Designing a minibinder against an S24/S26 family peptidase

The target was an S24/S26 family peptidase from Bacillota.

Target sequence: MKQTGNIEQCLKDMGFAVVPISGTSMWPLLKEGKSQVQLVSGRTKQLKKGDIVLYRRKDGTLVLHRIIKIVKNNTYLVCGDHQWKSEEQIREDQILAAAQGFFINGRYIDEKIWWYRLYQKIWNGNLTIRRCCLAFLRLTGLEKKSLK

Starting binder sequence: QKPKEPYTVLVIFKRNGKIEHETIEVDASSDEEAYEKALEKSGEDRVFLIINGNVYYYPGGVTFELQ

In silico complex, binder last:
Amino acid sequence: MKQTGNIEQCLKDMGFAVVPISGTSMWPLLKEGKSQVQLVSGRTKQLKKGDIVLYRRKDGTLVLHRIIKIVKNNTYLVCGDHQWKSEEQIREDQILAAAQGFFINGRYIDEKIWWYRLYQKIWNGNLTIRRCCLAFLRLTGLEKKSLK
Amino acid sequence: QKPKEPYTVLVIFKRNGKIEHETIEVDASSDEEAYEKALEKSGEDRVFLIINGNVYYYPGGVTFELQ
């Protein structure tokens, strides 16, 4: 049943792909085994702060993280939602696709829906605030409960 | 004998350059049975199915894995 597909070929052929979430780096929005992301390739030249992007690291690894800042010469600072340490100097040519929407709890959530925009503004507007929120969630045990 | 359970399957299509979604319900005793029934109930323009958190790329019936 399960078989590894070629995300890059799918994006080339179809202009979009739906992929499952692996790992915890995009928690709390996206949960491994429960969430999926709808990615589109046509937006890689229209990226903005707050967009979630699929990019390839120099070692060939595909990663799904959020743009925290756009830097000169069309390079990007990215960070997973579960992290507060960013990855620097991501170039536009490393970016394969951007998220258009999400499948959460069996429902499609367009990136333009109001509560997601509020989440994006609050959670991803200031990494120091995020770090404090994450510390609180860890201290109360809510992070551990949610990650299960 | 496994009892059949209701499955809610998300179906993703691409029509005229637009990405569309719908849900269908099937009764199945396994993810594999749900997949086969979803293929029967959905149109030929389906591209992905989401069943129990797993994504199937149609045509081909494969899932994508992100590292």

Every structure and effect reported here was computed, not measured.

Variant 1 was I19Q+G61Y+E65Y. In the starting binder, Ile19 lay against target Phe16 and Gln38, Gly61 had no lasting contact, and Glu65 formed a salt bridge with target Lys2. With these substitutions, the binder was predicted to bind worse. Gln19 gained a hydrogen bond to target Gln38, but binder His21 lost its own, and Tyr65 only grazed target Lys2. Trading one hydrogen bond for another probably did not repay the lost salt bridge.

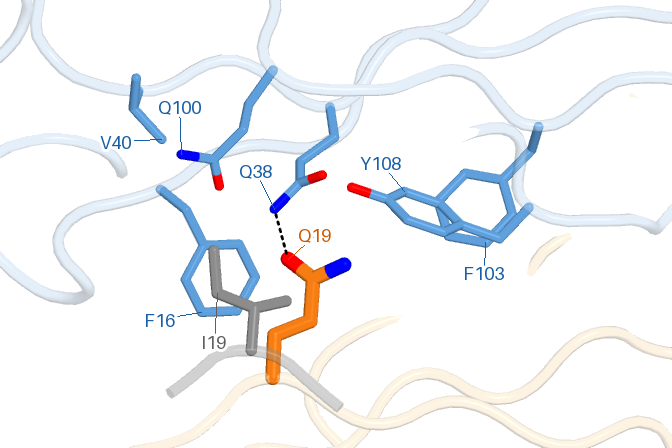
I19Q near target Phe16, Gln38, Phe103 and Tyr108, with the old side chain gray, the new one orange and target residues blue. Throughout, dashed lines are the polar contacts of just the one model drawn; only those that persist from model to model count as bonds in the text.

Variant 2, again built on the starting design, was F48W+E65Q+L66I. Binder Phe48 had covered target Cys10, Phe16, Ala17 and Val18, Glu65 had paired with target Lys2, and Leu66 had met target Ser22 and Leu64. The predicted binding outcome was a large loss. The binder could not be placed reliably, so no contacts were available to show which substitution was responsible.

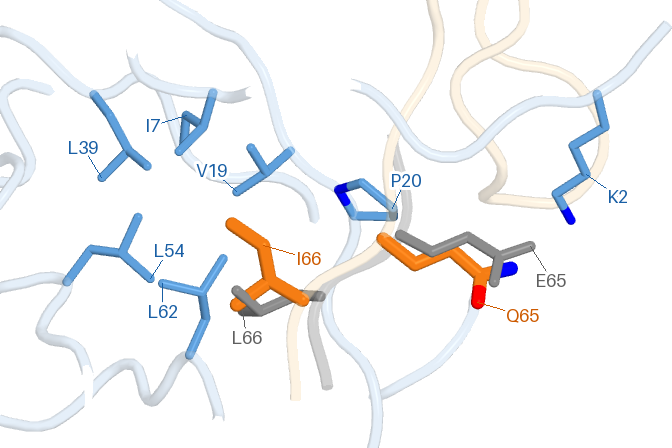
L66I+E65Q, with target residues including Lys2, Ile7, Val19 and Pro20.

Variant 3 was P59K, in the binder's fourth strand, where the proline had no regular target partner. Predicted recognition of the target improved over the starting design, and P59K was carried forward. Lys59 rested against target Asp13 and Met14 and hydrogen-bonded to the Asp13 backbone. A positive side chain plausibly suited this acidic spot on the target helix, although the binder also shifted position and exchanged contacts elsewhere.

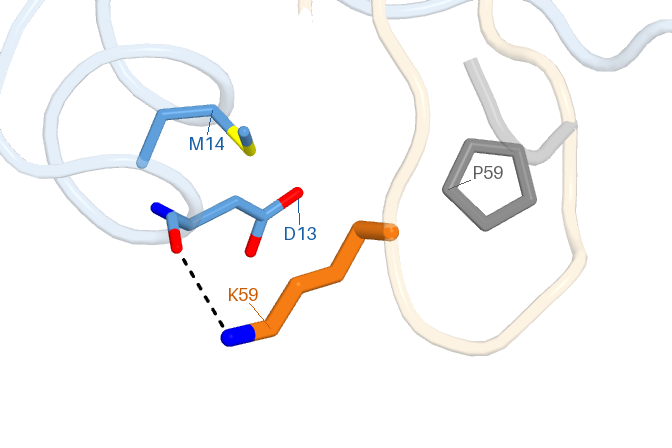
P59K beside target Asp13 and Met14, with the old binder overlaid on the new pose.

Variant 4 was E65R. In the shifted arrangement, Glu65 of the binder's fifth strand paired its backbone with those of target Gln3 and Gly5. With arginine there, the binder ended up with far worse predicted binding. The backbone bonds survived, but binder Glu32 lost a salt bridge to target Lys2. Reversing a charge near that lysine may have been unfavorable, though the contacts of residue 65 itself did not explain the loss.

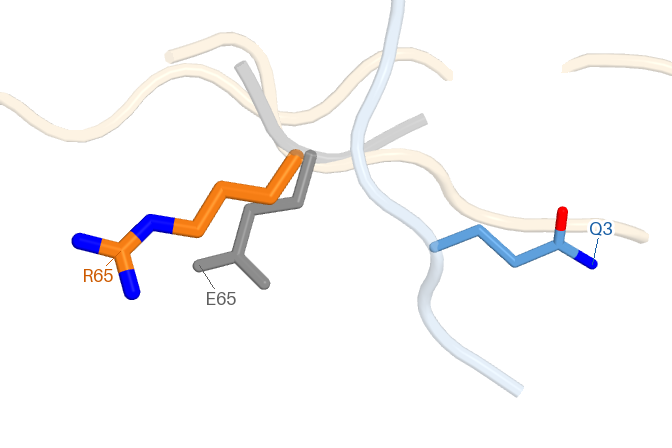
E65R beside target Gln3, with the old binder overlaid on the new pose.

Variant 5 was F48H+F64L+E65F. Binder Phe48 had touched target Cys10, Met14, Phe16 and Ala17, while Phe64 leaned on target Gln3 and Glu65 supplied the backbone pairing. Against the best design so far, the computed outcome was a large loss. His48 bonded to the backbone of target Val18 but left Cys10 and Met14. Leu64 moved to target Gly5, to which Phe65 no longer bonded. Reduced nonpolar coverage and shorter strand pairing could both have contributed.

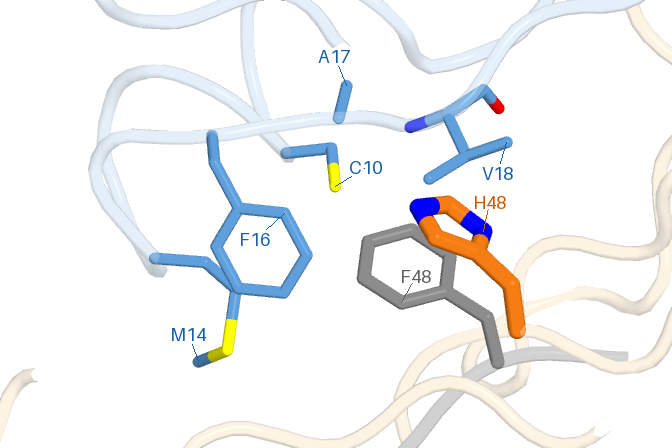
F48H among target Cys10, Met14, Phe16, Ala17 and Val18.

Variant 6 was F48D alone, replacing the third-strand ring that sat on the target's nonpolar patch around Cys10 and Phe16. Modelled recognition was far poorer than in the best design so far. No dependable arrangement of the complex emerged. Aspartate is short and costly to strip of water, so it was probably a poor match for a hydrophobic surface.

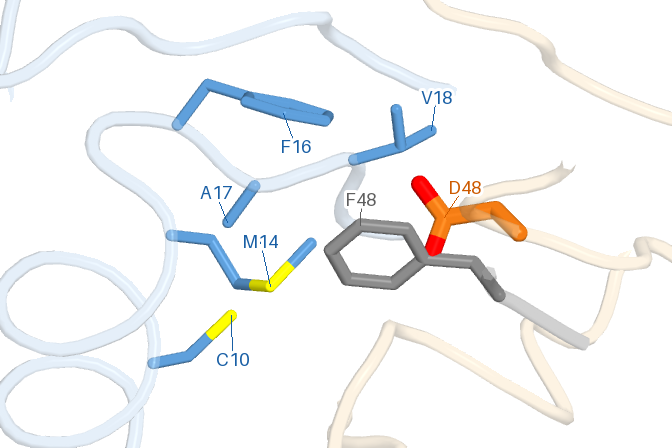
F48D shown with target Cys10, Met14, Phe16, Ala17 and Val18.

Variant 7 was V47N+Y57Q+F64Q. Binder Val47 had touched target Met14, and Phe64 target Gln3. Tyr57 had spanned target Cys10, Asp13 and Met14, hydrogen-bonding to Asp13. This binder was predicted to bind worse. Its position shifted: Asn47 reached target Met14 and Phe16, Gln57 retained only target Cys10, and Gln64 brushed target Gly5. The loss of both aromatic rings was a plausible cause, but their effects could not be separated.

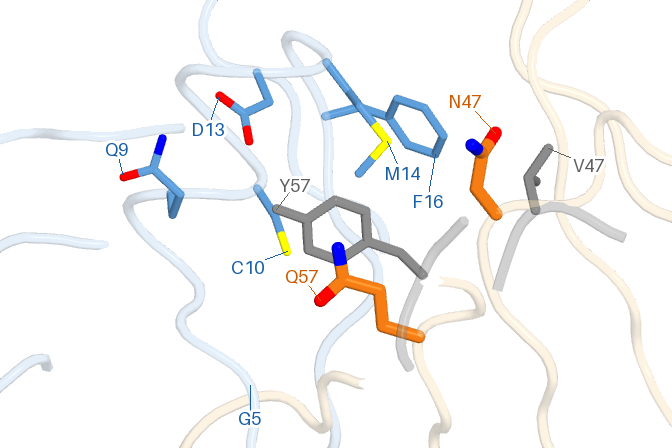
Y57Q+V47N near target Cys10, Asp13, Met14 and Phe16.

Variant 8 was Q67M, at the binder's C-terminus, where glutamine had touched target Thr4 and shared a backbone hydrogen bond with target Gly5. Relative to the best design so far, the predicted outcome was a loss. Met67 only skimmed target Thr4 and Pro20, and the backbone bond disappeared, suggesting a looser hold at the end of the chain.

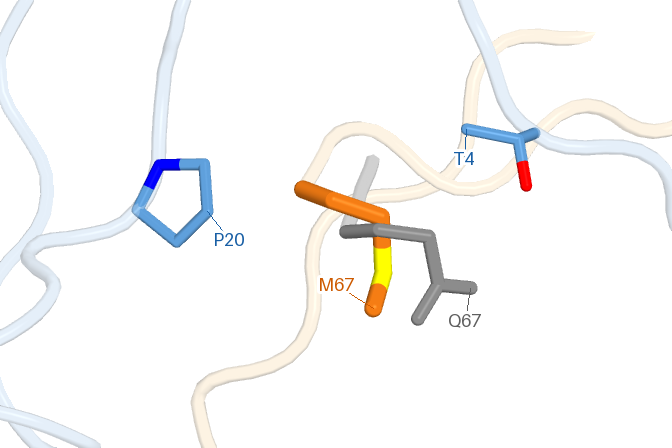
Q67M near target Thr4 and Pro20, with the old binder overlaid on the new pose.

Variant 9 was R46Q+N52R+G53N. Binder Arg46 and Asn52 had no lasting target contacts, and Gly53, in a loop, just reached target Pro20. Predicted recognition improved over the best design so far, and all three substitutions were kept. Asn53 lay against target Gly33 and Lys34 and hydrogen-bonded to target Gln36 and the Gly33 backbone. Gln46 met target Met14, while Arg52 found no steady partner. An amide can both donate and accept hydrogen bonds, which likely suited Asn53 to this polar edge, but no substitution could be credited alone.

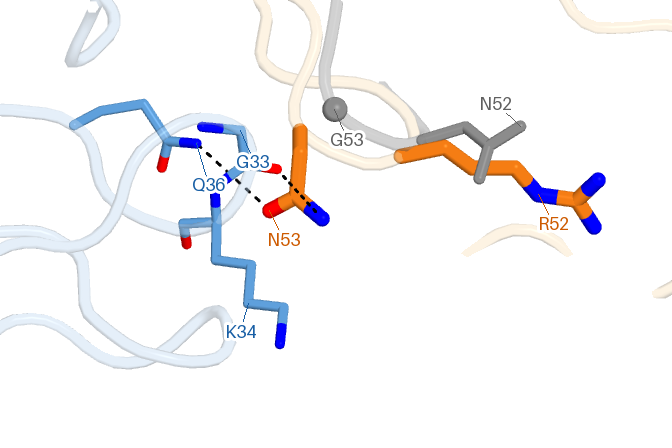
G53N+N52R near target Gly33, Lys34 and Gln36, with the old binder overlaid on the new pose.

Variant 10 was L66M, in the binder's tail, where leucine now touched only target Gly5. The binder ended up with better predicted binding, and L66M was retained. Met66 kept that contact and added target Ile7 and Cys10, while binder Phe64 picked up target Thr4. The longer, unbranched methionine apparently reached nonpolar surface that leucine had missed.

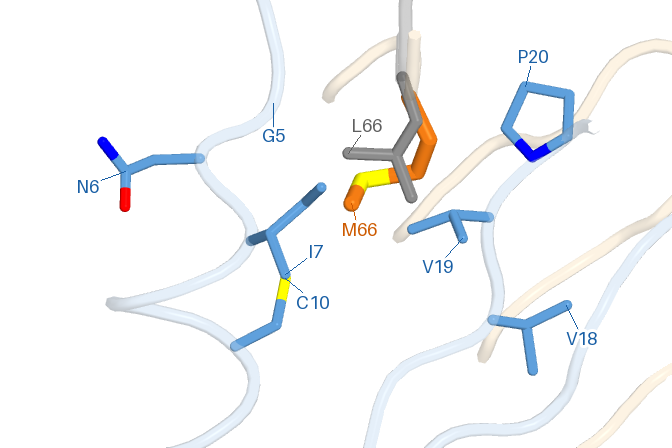
L66M with target residues including Gly5, Ile7 and Cys10.

Variant 11 was V62K, replacing a fifth-strand valine that rested on target Gln3. Compared with the best design so far, the computed outcome was a wash, and valine stayed. Lys62 made no consistent contact, so the valine's contact had probably been worth little.

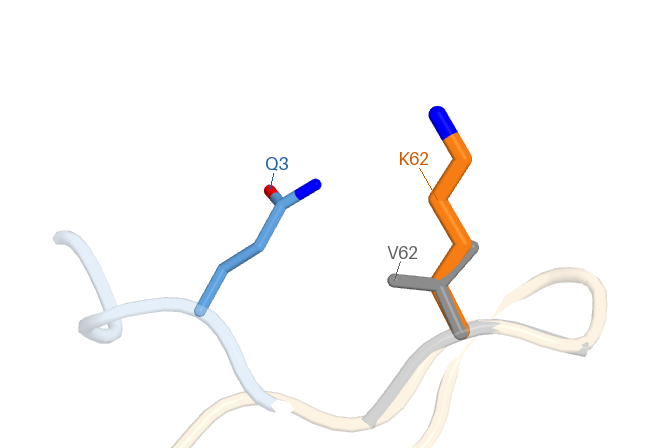
V62K beside target Gln3.

Variant 12 was L10M+F48W+F64M. Binder Leu10 had touched target Phe103 and Gly106, Phe48 had covered the nonpolar patch, and Phe64 had lain along target Gln3, Thr4 and Gly5. Predicted recognition was far poorer than in the best design so far. Met10 kept only target Phe103, Trp48 lacked the contact with target Met14, and Met64 turned to target Ile7. Binder Asn53 and Val55 also lost interactions with target Gln36. Both variants containing Trp48 fared badly, hinting that the larger ring fitted poorly, though it was never tested alone.

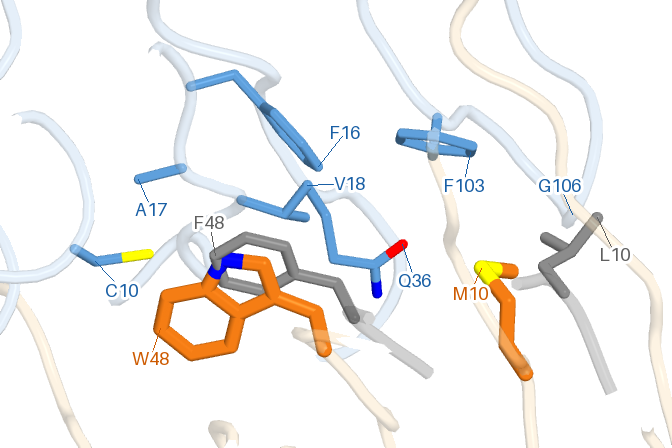
F48W+L10M with target residues including Cys10, Phe16, Val18 and Phe103.

Variant 13 was L10T, replacing the first-strand leucine that met target Phe103 and Gly106. The binder was expected to bind about as well as before, and the substitution was not kept. Thr10 held target Phe103 but not Gly106, suggesting that a smaller side chain sufficed here.

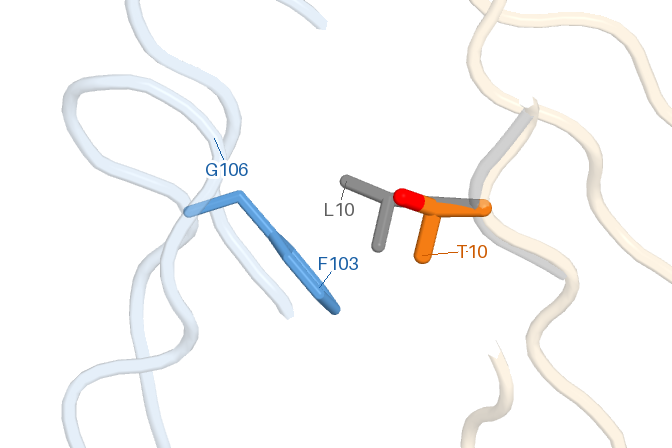
L10T beside target Phe103 and Gly106.

Variant 14 was L10T+D27N+V62K. Binder Leu10 had contacted target Phe103 and Gly106, and Val62 target Gln3, whereas Asp27 had no regular partner. The predicted outcome was a wash, leaving the best design so far unchanged. Thr10 again touched target Phe103, Asn27 stayed out of contact, and Lys62 grazed target Gln3. The individually tolerated substitutions thus seemed tolerable together.

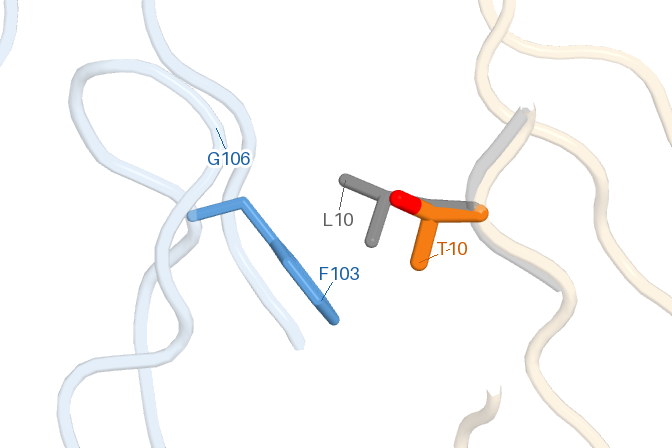
L10T within the combined variant, beside target Phe103 and Gly106.

Variant 15 was K2P, in the binder's N-terminal loop, where its own Lys2 had no lasting target contact. Modelled recognition roughly equalled that of the best design so far, which was retained. Pro2 also lay away from the target, which probably explained the lack of effect.

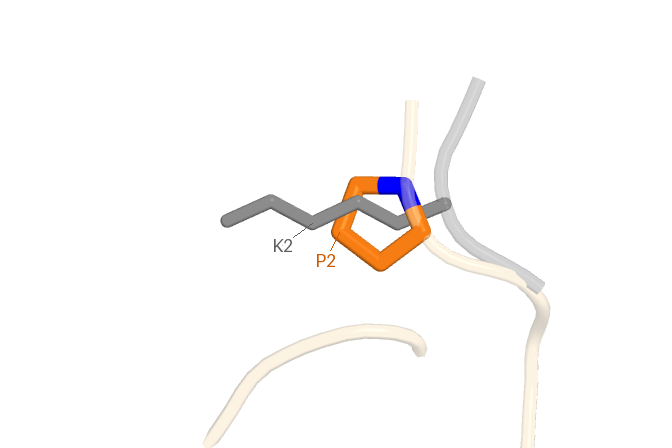
K2P, with no target residue near enough to be drawn.

Variant 16 was E36D+V47L+V62K. Neither Glu36, in the binder's helix, nor Val47 now had a steady target contact, while Val62 touched target Gln3. The binder ended up with worse predicted binding. Asp36 remained out of contact, Leu47 brushed target Met14, and Lys62 brushed target Gln3. Since V62K alone had been neutral, the other substitutions or their combination with it were the likelier cause, but the contacts offered no explanation.

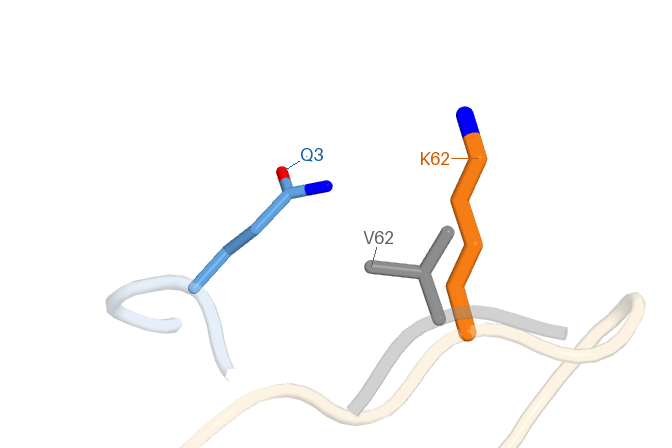
V62K within the combined variant, beside target Gln3.

Variant 17 was I50H, replacing a third-strand isoleucine that lay against target Gln36 and Phe103. Against the best design so far, the predicted outcome was a large loss. His50 touched target Val18, Val19 and Gln36 and bonded to the Val18 backbone, but left Phe103. Binder Leu10 also lost target Phe103 and Gly106, and binder Ile12 lost target Phe16. The polar ring seemingly disturbed hydrophobic packing more than its hydrogen bond and new contacts at binder Ile19 could offset.

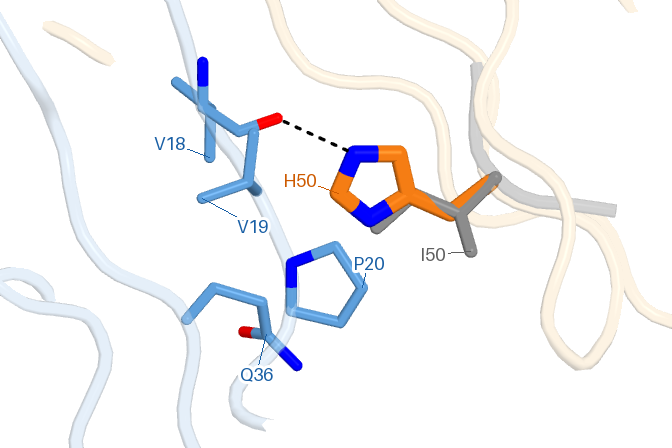
I50H near target Val18, Val19, Pro20 and Gln36, with the old binder overlaid on the new pose.

The best design overall was variant 10, carrying R46Q+N52R+G53N+P59K+L66M. It was predicted to bind far better than the starting design, with a confidently modelled interface.

Final binder sequence: QKPKEPYTVLVIFKRNGKIEHETIEVDASSDEEAYEKALEKSGEDQVFLIIRNNVYYYKGGVTFEMQ

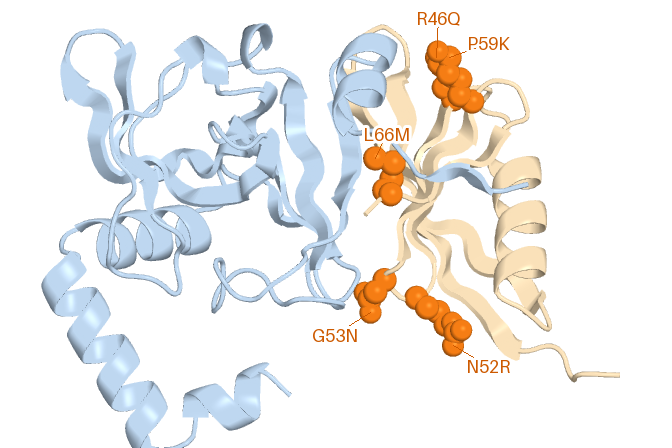
The final complex, with the target pale blue, the binder pale orange and side chains that differ from the start as orange spheres.

The predictions favored a hydrophobic binder face over target Cys10, Met14, Phe16, Val18 and Phe103. Phenylalanine at binder position 48 and isoleucine at 50 were central, supported by Ile12, Val55 and aromatic Tyr57, while a flexible methionine at 66 extended the coverage to target Ile7.

Around that face, they favored matched polar partners: lysine at binder position 59, which formed a salt bridge with target Asp13 in the final complex, and asparagine at 53 for target Gly33 and Gln36, although the latter was tested only alongside Gln46 and Arg52. Binder Thr63 and Glu65 paired their backbones with the target's N-terminal segment, with Phe64 lying along it.

They disfavored aspartate at binder position 48, histidine at 50, arginine at 65 and methionine at 67. Every variant replacing Phe48, Phe64 or Glu65 fared worse, though most carried other substitutions too. Binder positions 2, 10, 27 and 62 tolerated some change, whereas a new hydrogen bond in the hydrophobic center did not appear to compensate for lost packing.